Editing an antibody against a bacterial DNA-binding protein

The target is a DNA-binding protein from bacteria, or possibly one domain of it: MDAKLKIEPRLFSVKELARYMSLSVSSVYAMVEKKQIPFKRFGKKTIRFDRKEIDAWIDGHYNKSYGVG

The starting antibody Fv, with its heavy (H:) and light (L:) chains each numbered sequentially, is: VH: QVQLVQSGAEVKETGESLNISCKVSGNISTNINLSWVRQMPGNGLEWMGRINIGASGTNYRPSFQGHVTISADKSTSTAYLQWRSLKASDTAMYYCARIKLIYSEGVSLRVILDIWGQGTMVTVSS VL: EIVMTQSPLTLPVTPGAPASISCRSSQSLLDDYGYNELDWYLQKPGQSPQLLIYLGSNRASGVPDRFSGSGSGTDFTLKISRVEAEDVGVYYCMQTSDNFDFGQGTRLEIK

Predicted structure:
Amino acid sequence: MDAKLKIEPRLFSVKELARYMSLSVSSVYAMVEKKQIPFKRFGKKTIRFDRKEIDAWIDGHYNKSYGVG
Amino acid sequence: QVQLVQSGAEVKETGESLNISCKVSGNISTNINLSWVRQMPGNGLEWMGRINIGASGTNYRPSFQGHVTISADKSTSTAYLQWRSLKASDTAMYYCARIKLIYSEGVSLRVILDIWGQGTMVTVSS
Amino acid sequence: EIVMTQSPLTLPVTPGAPASISCRSSQSLLDDYGYNELDWYLQKPGQSPQLLIYLGSNRASGVPDRFSGSGSGTDFTLKISRVEAEDVGVYYCMQTSDNFDFGQGTRLEIK
């Protein structure tokens, strides 16, 4: 049986977001490159996605270019 | 309890269109992920693709890309599998299955197919 | 796509005897956190598939402890310590590392 601890992450990696949204990893990277999805950059190579921002984006509340610093 | 209820069996001819459905009941989540899985007569299971009902994000097995369309209606929590022009080789049992997101302490999101619909038998005669 | 290869494809078993089903993947299913992204399913005659084992070795709810999963990386095994009549059906391994791919299935039969 699953562990009883149910700690949901607040930030998703690229792979986690792909699973969360039923997208391919390559599609997620493409959306980041085109600035079509809200993301956060940490350091030089780390990309993360805030779950609340993603849920709002899914609901259609975001139509901005994303990912600028 | 979450249940996946699929539309009824279909008997069709080649060249006809078809839309079969998978309704999620008992779920209050805004993030619902489903897979479609094909089982041809006498054969094993074959993953076809997946969809996020809320975002309508999709990901297909390449061999099915362009041959079927997976879509959703968020307001009814229903996913669809659609053919524009059926072939005899589309004769199969079609299952939908929920992709459950598993969270472990300090560990990233995992996926399993934990709940399956009852199946929709599609028979396509030439 | 990840090729999943099961053996044997047909497994006749005397009631009460142990059974073992092998599953090999074309690439490692071990993730960055040490979890094996490999599940096992049983499809009993006339039924939808049902989850037995997830993440290599975790039994799903309601699955008897005579079922166990083991292995890591590319080689995985499902074991049934004592086969019961209700265990008849087709067993599938499925990778979850890159979407989903099923093995060919192993038909367990009572002889």

Every structure and binding outcome here is a computer prediction, and none has been measured in an assay.

What is the effect of H:N33Y, H:Y103F and H:S108R on binding? It is unfavourable: predicted binding suffers. In the starting design, H:Asn33 hydrogen bonds to the target's Ser22 and Tyr20 backbone, H:Tyr103 rests against its Glu8 and Pro9, and H:Ser108 grazes its Glu16. A tyrosine would struggle to reproduce the short asparagine's bonds, but the edited antibody cannot be placed reliably, so the cause is uncertain.

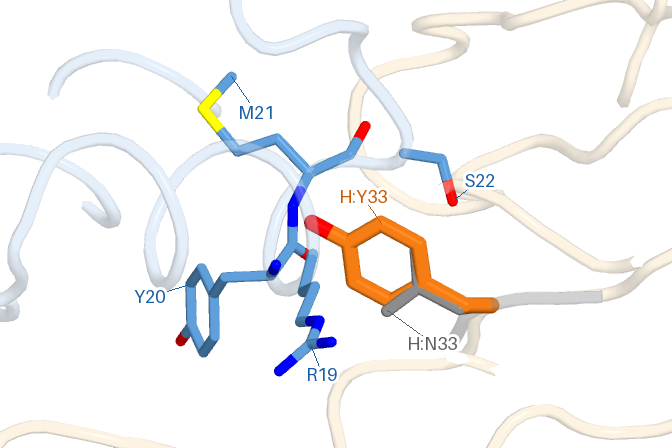
H:N33Y is overlaid on the earlier pose near target residues Arg19 to Ser22, with the old side chain gray, the new one orange and the target's residues blue. In every panel, a dashed line is a polar contact in that particular model; only those that persist from model to model count as bonds in the text.

Do H:T30K and L:S97D improve or worsen binding? They are predicted to improve it. L:Ser97, in CDR-L3, hydrogen bonds to the target's Arg19 through its backbone. Aspartate keeps that bond and adds a backbone hydrogen bond and a salt bridge to the target's Lys15, while the pose shifts. H:30 makes no lasting contact before or after. An acid facing a basic patch is the likelier explanation, though the edits are not tested separately. Both carry forward.

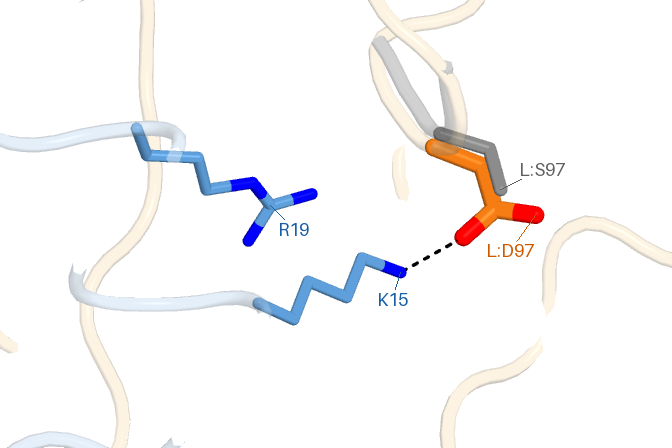
L:S97D is shown with the target's Lys15 and Arg19.

Would H:G54R strengthen the antibody's grip? Yes, the predicted grip is stronger. H:Gly54, in CDR-H2, only brushes the target's Ile58. Arginine lies against Ile58 and forms salt bridges with Asp55 and Asp59 on the same helix. It seems well suited here, with a hydrocarbon stem for the isoleucine and a positive tip for the acids. This edit joins the best design so far.

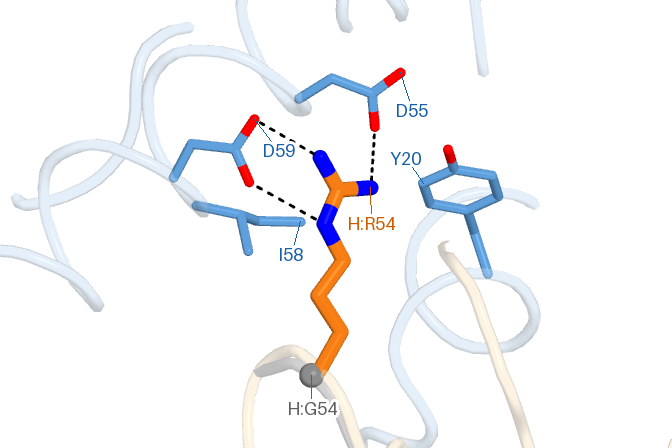
H:G54R is shown near the target's Asp55, Ile58 and Asp59, with the old binder overlaid on the new pose.

What happens if we go with H:K100L, H:L101N and H:V107G, all in CDR-H3? Predicted binding is roughly unchanged. H:100 stays clear of the target. H:Leu101 sits against the target's Tyr20, whereas asparagine only skims Tyr20 and Arg19. H:Val107 grazes the target's Glu16, and glycine lightly meets Ile7 and Pro9 too. Elsewhere, H:Arg54 settles against the target's Asp55. Small gains and losses may cancel, and the edits are dropped.

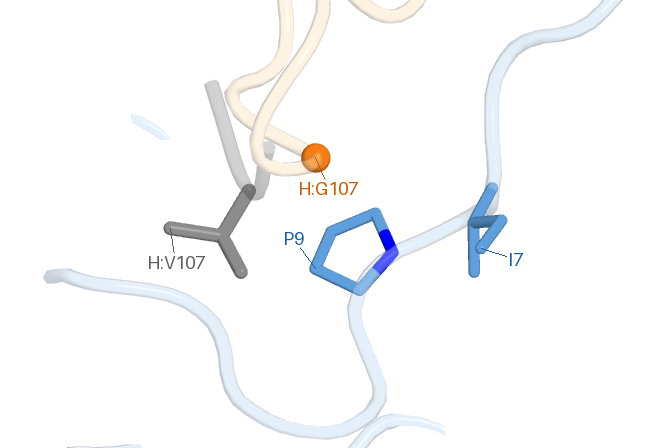
H:V107G is shown near the target's Ile7 and Pro9, with the old binder overlaid on the new pose.

How do H:G57A, H:V107G and L:D98Y affect binding? The predicted effect is neutral. H:Gly57 brushes the target's Met21, Ser22 and Leu23, and alanine puts a methyl group against Leu23. H:Gly107 again makes only faint contacts, and neither residue at L:98 engages the target. H:Arg54 gains packing with the target's Asp55, but H:Thr58 loses its backbone bond to Ser22, which may offset the benefit. None is kept.

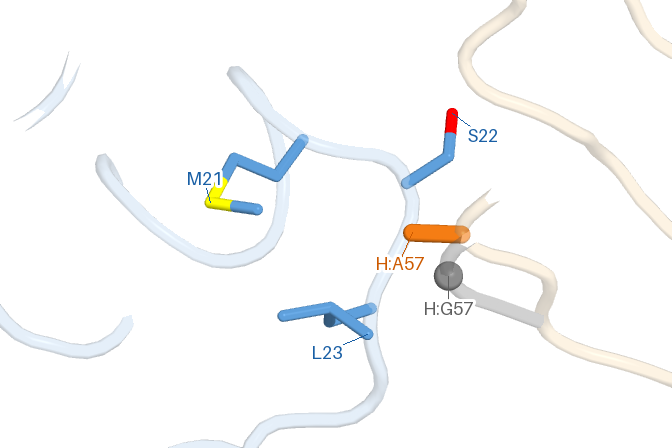
H:G57A is shown beside the target's Met21, Ser22 and Leu23.

Does H:S104T alone help or hurt? Neither, according to the prediction. Threonine adds a methyl group at a CDR-H3 position where neither side chain holds on to the target, so there is little for it to change. The best design so far stands.

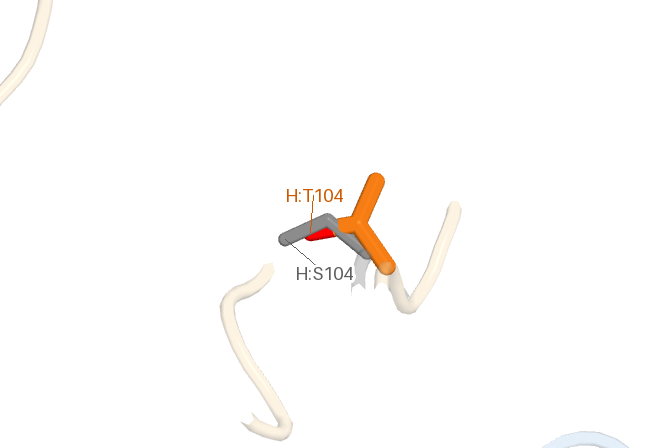
H:S104T is shown with the old binder overlaid on the new pose and no target residue close enough to draw.

Would pairing H:S104T with H:R110Y tighten the grip? No, predicted binding stays roughly where it was. H:Thr104 again has no partner. H:Arg110 sits near the target's Arg19, one positive charge beside another, and tyrosine removes that pairing while making only slight contact with Arg19. Any repulsion appears to cost little, and the pair is left behind.

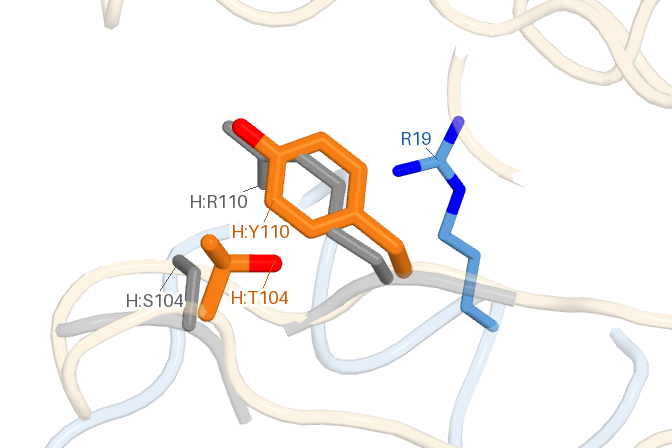
H:R110Y and H:S104T are shown with the target's Arg19.

What happens with H:N31I, H:N52T and H:N59I? Predicted binding gets much weaker. H:Asn31 and H:Asn52 both hydrogen bond to the backbone of the target's Tyr20, and they lie against Tyr20 and Met21 respectively. H:Asn59 covers the target's Leu23 and Ser24 and bonds backbone to backbone with Ser22. The replacements all lack the amide and branch close to the main chain, which could disrupt this close fit. With no dependable pose, the loss cannot be pinned on any one.

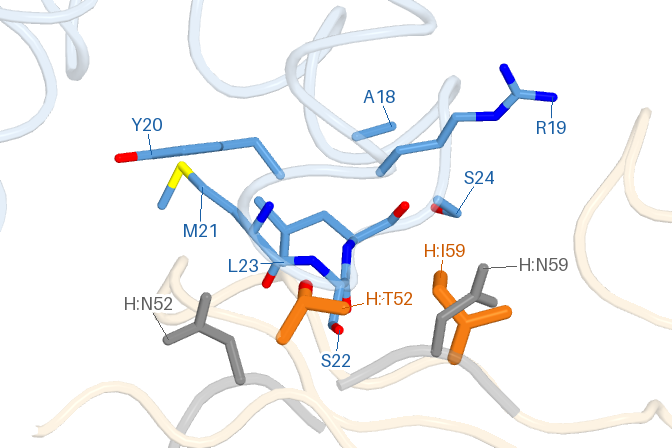
H:N59I and H:N52T are overlaid on the earlier pose beside target residues Ala18 to Ser24.

What is the effect of H:N52A, H:G57Y and H:Y103R? Predicted binding suffers badly, and the model finds no arrangement it trusts. Alanine cannot make the side-chain hydrogen bond from H:Asn52 to the target's Tyr20 backbone, and tyrosine puts a large ring where H:Gly57 skirts the target's Met21 to Leu23. Either could be responsible. H:Tyr103 only grazes the target's Pro9 in the best design so far, so it has less to lose.

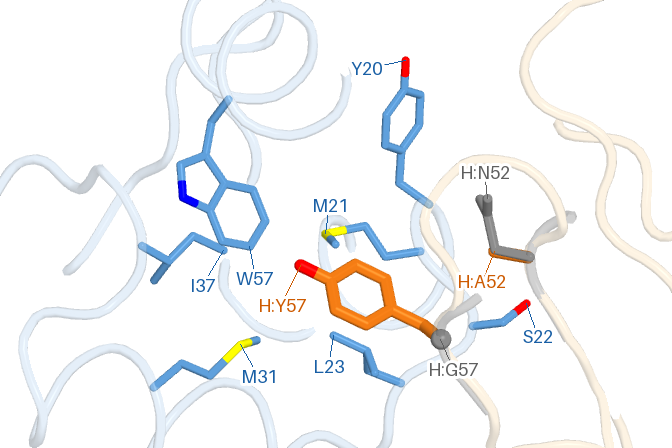
H:G57Y and H:N52A are overlaid on the earlier pose near target residues including Tyr20, Met21, Ser22 and Leu23.

Do H:N52Y, H:G106K and L:D97N improve or worsen the hold on the target? They are predicted to worsen it greatly, again without a reliable pose. Tyrosine is much bulkier than H:Asn52 in its spot by the target's Tyr20 and Met21, and asparagine at L:97 lacks the charge that pairs with the target's Lys15. H:Gly106 has no regular contact to give up. Branched, small and large replacements for H:Asn52 have now all accompanied large losses, suggesting its amide matters, although none comes alone.

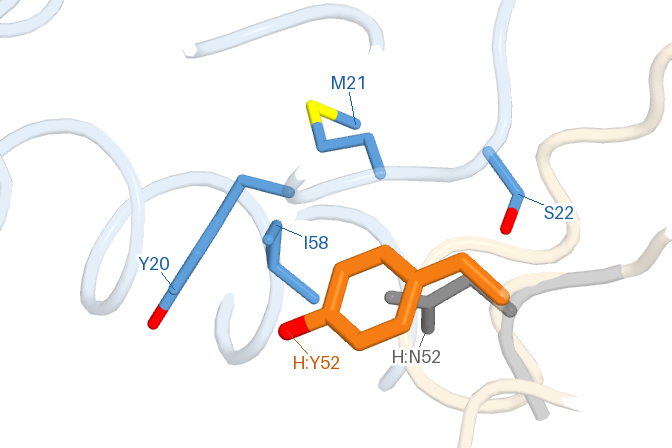
H:N52Y is overlaid on the earlier pose near the target's Tyr20, Met21, Ser22 and Ile58.

Would H:G57I and H:N59T strengthen the antibody's grip? No, they are predicted to weaken it. Isoleucine presses against the target's Leu23, which glycine only brushes, while threonine trades the packing of H:Asn59 for hydrogen bonds to the target's Ser22 and Ser24 backbone. Their neighbours lose out: H:Ile51 and H:Thr58 give up their bonds to Ser22, and H:Ala55 leaves the target's Ile58. The branched pair may unsettle CDR-H2 as a whole.

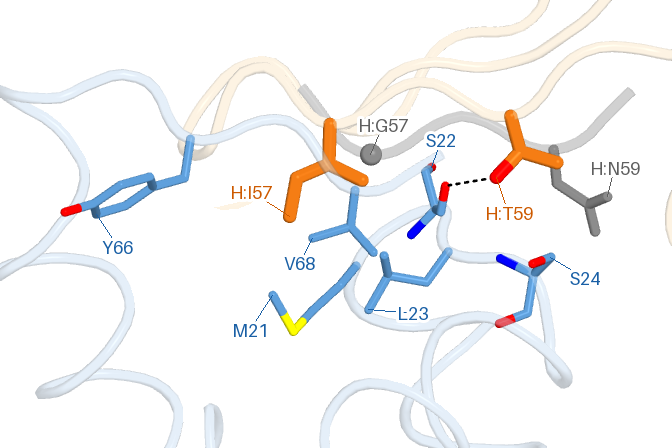
H:N59T and H:G57I are shown with target residues including Met21, Ser22, Leu23 and Ser24.

What happens if we try H:R54G, H:G106R and L:D97S? Binding is predicted to fall sharply. Two of these restore starting residues, removing the salt bridges from H:54 to the target's Asp55 and Asp59 and from L:97 to its Lys15. H:Arg106 finds no partner. The pose shifts, H:Ile51 and H:Asn59 lose their bonds to the target's Ser22, and H:Asn59 comes away from Leu23. This fits the idea that the charge pairs anchor the antibody, so they stay.

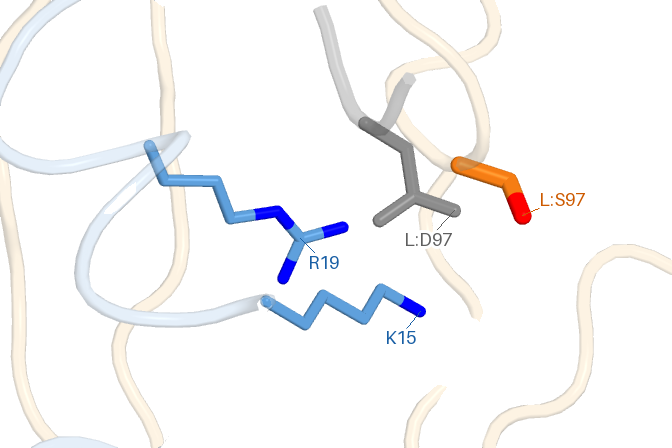
L:D97S is shown with the target's Lys15 and Arg19.

How does H:R110Y affect binding by itself? Predicted binding is essentially unaltered. Tyrosine again swaps a like-charge neighbour of the target's Arg19 for a glancing contact, and H:Arg54 gains packing and a hydrogen bond with the target's Asp55. Neither change brings a clear benefit, so H:Arg110 remains.

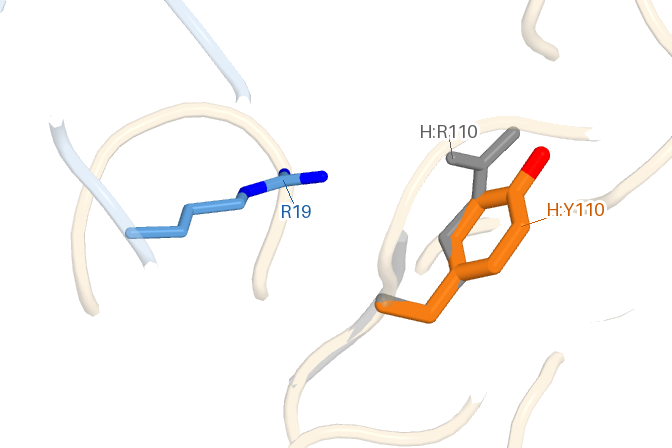
H:R110Y is shown by the target's Arg19, with the old binder overlaid on the new pose.

Do H:G57S, H:G106K and L:E37H improve or worsen binding? They worsen predicted binding greatly. L:Glu37, in CDR-L1, forms salt bridges with the target's Lys15 and Arg19, and histidine engages neither. The antibody adopts a different pose, in which H:Ser57 hydrogen bonds to the target's Asp59 and H:Lys106 holds nothing. Losing the acid is a plausible cause. However, every design with a basic residue at H:106 also fares badly, and the effects cannot be separated.

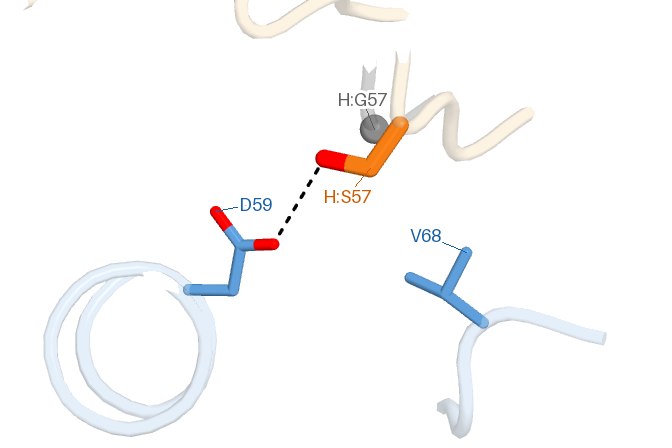
H:G57S is shown near the target's Asp59 and Val68, with the old binder overlaid on the new pose.

Would H:G57A, H:S104T and H:V107G together strengthen the grip? Yes, binding is predicted to strengthen, and all three carry forward. H:Ala57 rests against the target's Leu23, H:Thr104 stays clear, and H:Gly107 skims the target's Ile7, Pro9 and Glu16. H:Arg50 exchanges its hydrogen bonds to the target's Arg19 and Ser22 for one to the Leu23 backbone, and H:Ile51 lets go of Ser22. H:Arg54 packs against the target's Asp55, and framework residue H:Lys74 bonds to its Asn63. Each edit has appeared in a neutral design, so the gain seems to belong to the combination, and the contacts do not fully explain it.

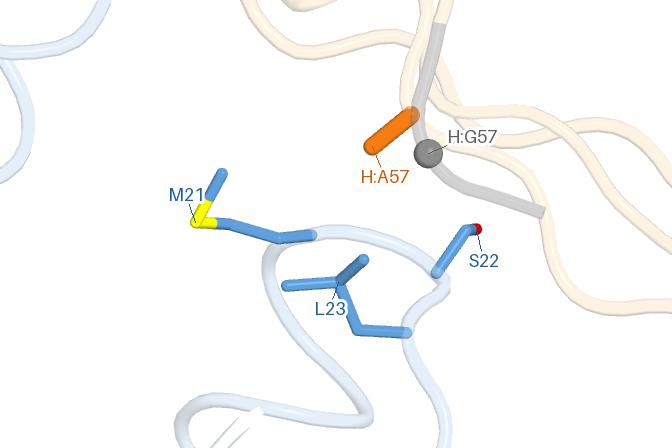
H:G57A is shown next to the target's Met21, Ser22 and Leu23.

What happens when we add H:R110Y, H:I112A and L:D98Y? Very little changes in predicted binding. H:Tyr110 only grazes the target's Arg19, and H:112 is out of contact either way. Unlike the aspartate, L:Tyr98 lies against the target's Lys15 and Val25. Meanwhile, H:Leu109 moves its packing from the target's Arg19 to Tyr20, L:Asp97 switches its backbone bond from Lys15 to Arg19, and H:Lys74 loses its bond to Asn63. This looks like an even trade, and it is not kept.

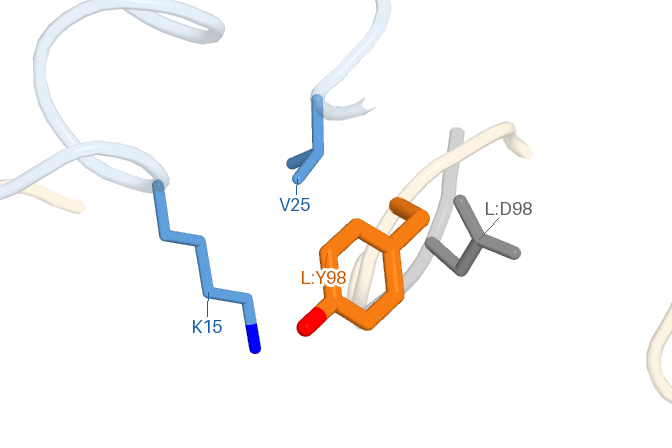
L:D98Y is shown with the target's Lys15 and Val25.

What is the effect of H:N31H, H:N59R and H:Y103F? It is strongly unfavourable in the prediction. Histidine preserves the contacts of H:Asn31 with the target's Tyr20, and phenylalanine still covers its Glu8 and Pro9. Arginine at H:59 keeps the target's Ser24 but loses Leu23. Elsewhere, H:Arg50 returns to its earlier hydrogen bonds and L:Asp97 regains Arg19, while H:Lys74 loses its bond to the target's Asn63 and L:Glu37 its bridge to Lys15. H:N59R is a reasonable suspect, but these changes only partly account for so large a drop.

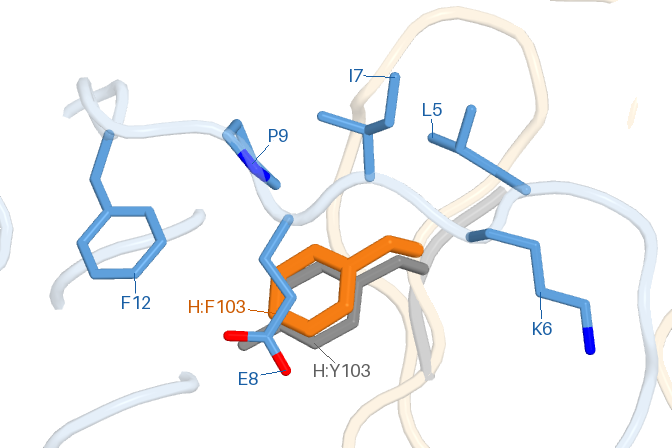
H:Y103F is shown near target residues including Ile7, Glu8, Pro9 and Phe12.

Is H:K100L alone a help or a hindrance? Neither; the prediction looks neutral. H:Lys100 has no lasting contact, and leucine only just reaches the target's Lys4, probably too lightly to matter. The lysine stays.

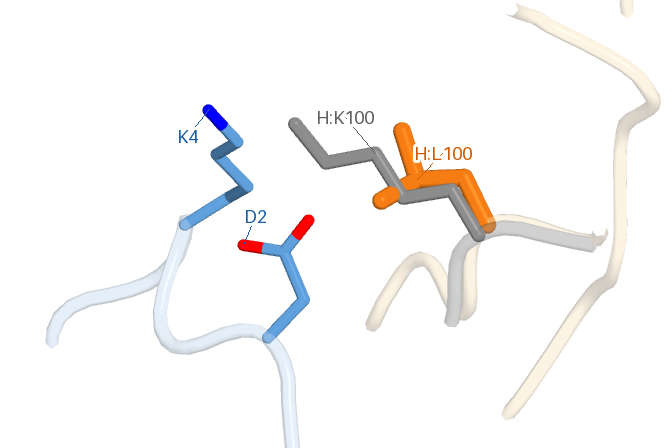
H:K100L is shown near the target's Asp2 and Lys4.

The best design overall carries H:T30K, H:G54R, H:G57A, H:S104T, H:V107G and L:S97D. It is predicted to bind far better than the start, with a confidently modelled interface. Its sequence is: VH: QVQLVQSGAEVKETGESLNISCKVSGNISKNINLSWVRQMPGNGLEWMGRINIRASATNYRPSFQGHVTISADKSTSTAYLQWRSLKASDTAMYYCARIKLIYTEGGSLRVILDIWGQGTMVTVSS VL: EIVMTQSPLTLPVTPGAPASISCRSSQSLLDDYGYNELDWYLQKPGQSPQLLIYLGSNRASGVPDRFSGSGSGTDFTLKISRVEAEDVGVYYCMQTDDNFDFGQGTRLEIK

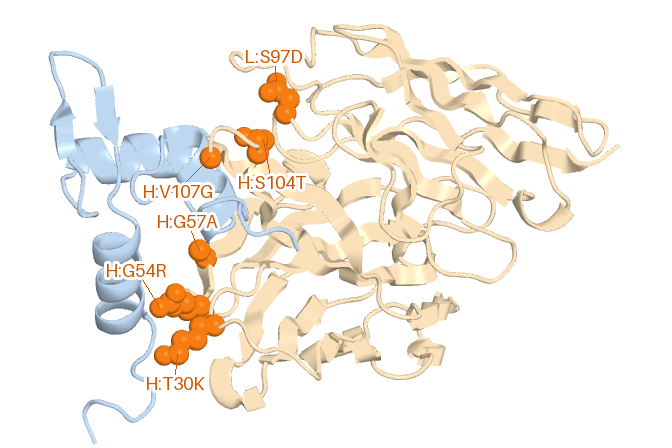
The whole final complex is shown with the target pale blue, the binder pale orange and side chains that differ from the start as orange spheres.

So what does this target want? The predictions favor matching its two oppositely charged patches. The target's Asp55, Ile58 and Asp59 suit a long, positive side chain at H:54, where arginine is the only gain shown by a single edit. Its Lys15 and Arg19 suit acids at L:37 and L:97, and every design that removes one fares much worse.

Between those patches, the target's Tyr20 to Ser24 favor compact polar residues that can bond to exposed backbone or fit closely against it: asparagines at H:31, H:33, H:52 and H:59, supported by H:Arg50. Alanine at H:57 fits against the target's Leu23. CDR-H3 supplies hydrophobic cover, with H:Leu101 on the target's Tyr20, H:Tyr103 on Glu8 and Pro9, H:Leu109 on Phe12, Glu16 and Arg19, and H:Val111 on Arg19.

The predictions argue against replacing those asparagines, neutralising the charge pairs, or putting bulk at H:57 or a positive charge at H:106, though these warnings all come from combined edits. Lone changes at loosely engaged positions such as H:100, H:104 and H:110 are expected to do little.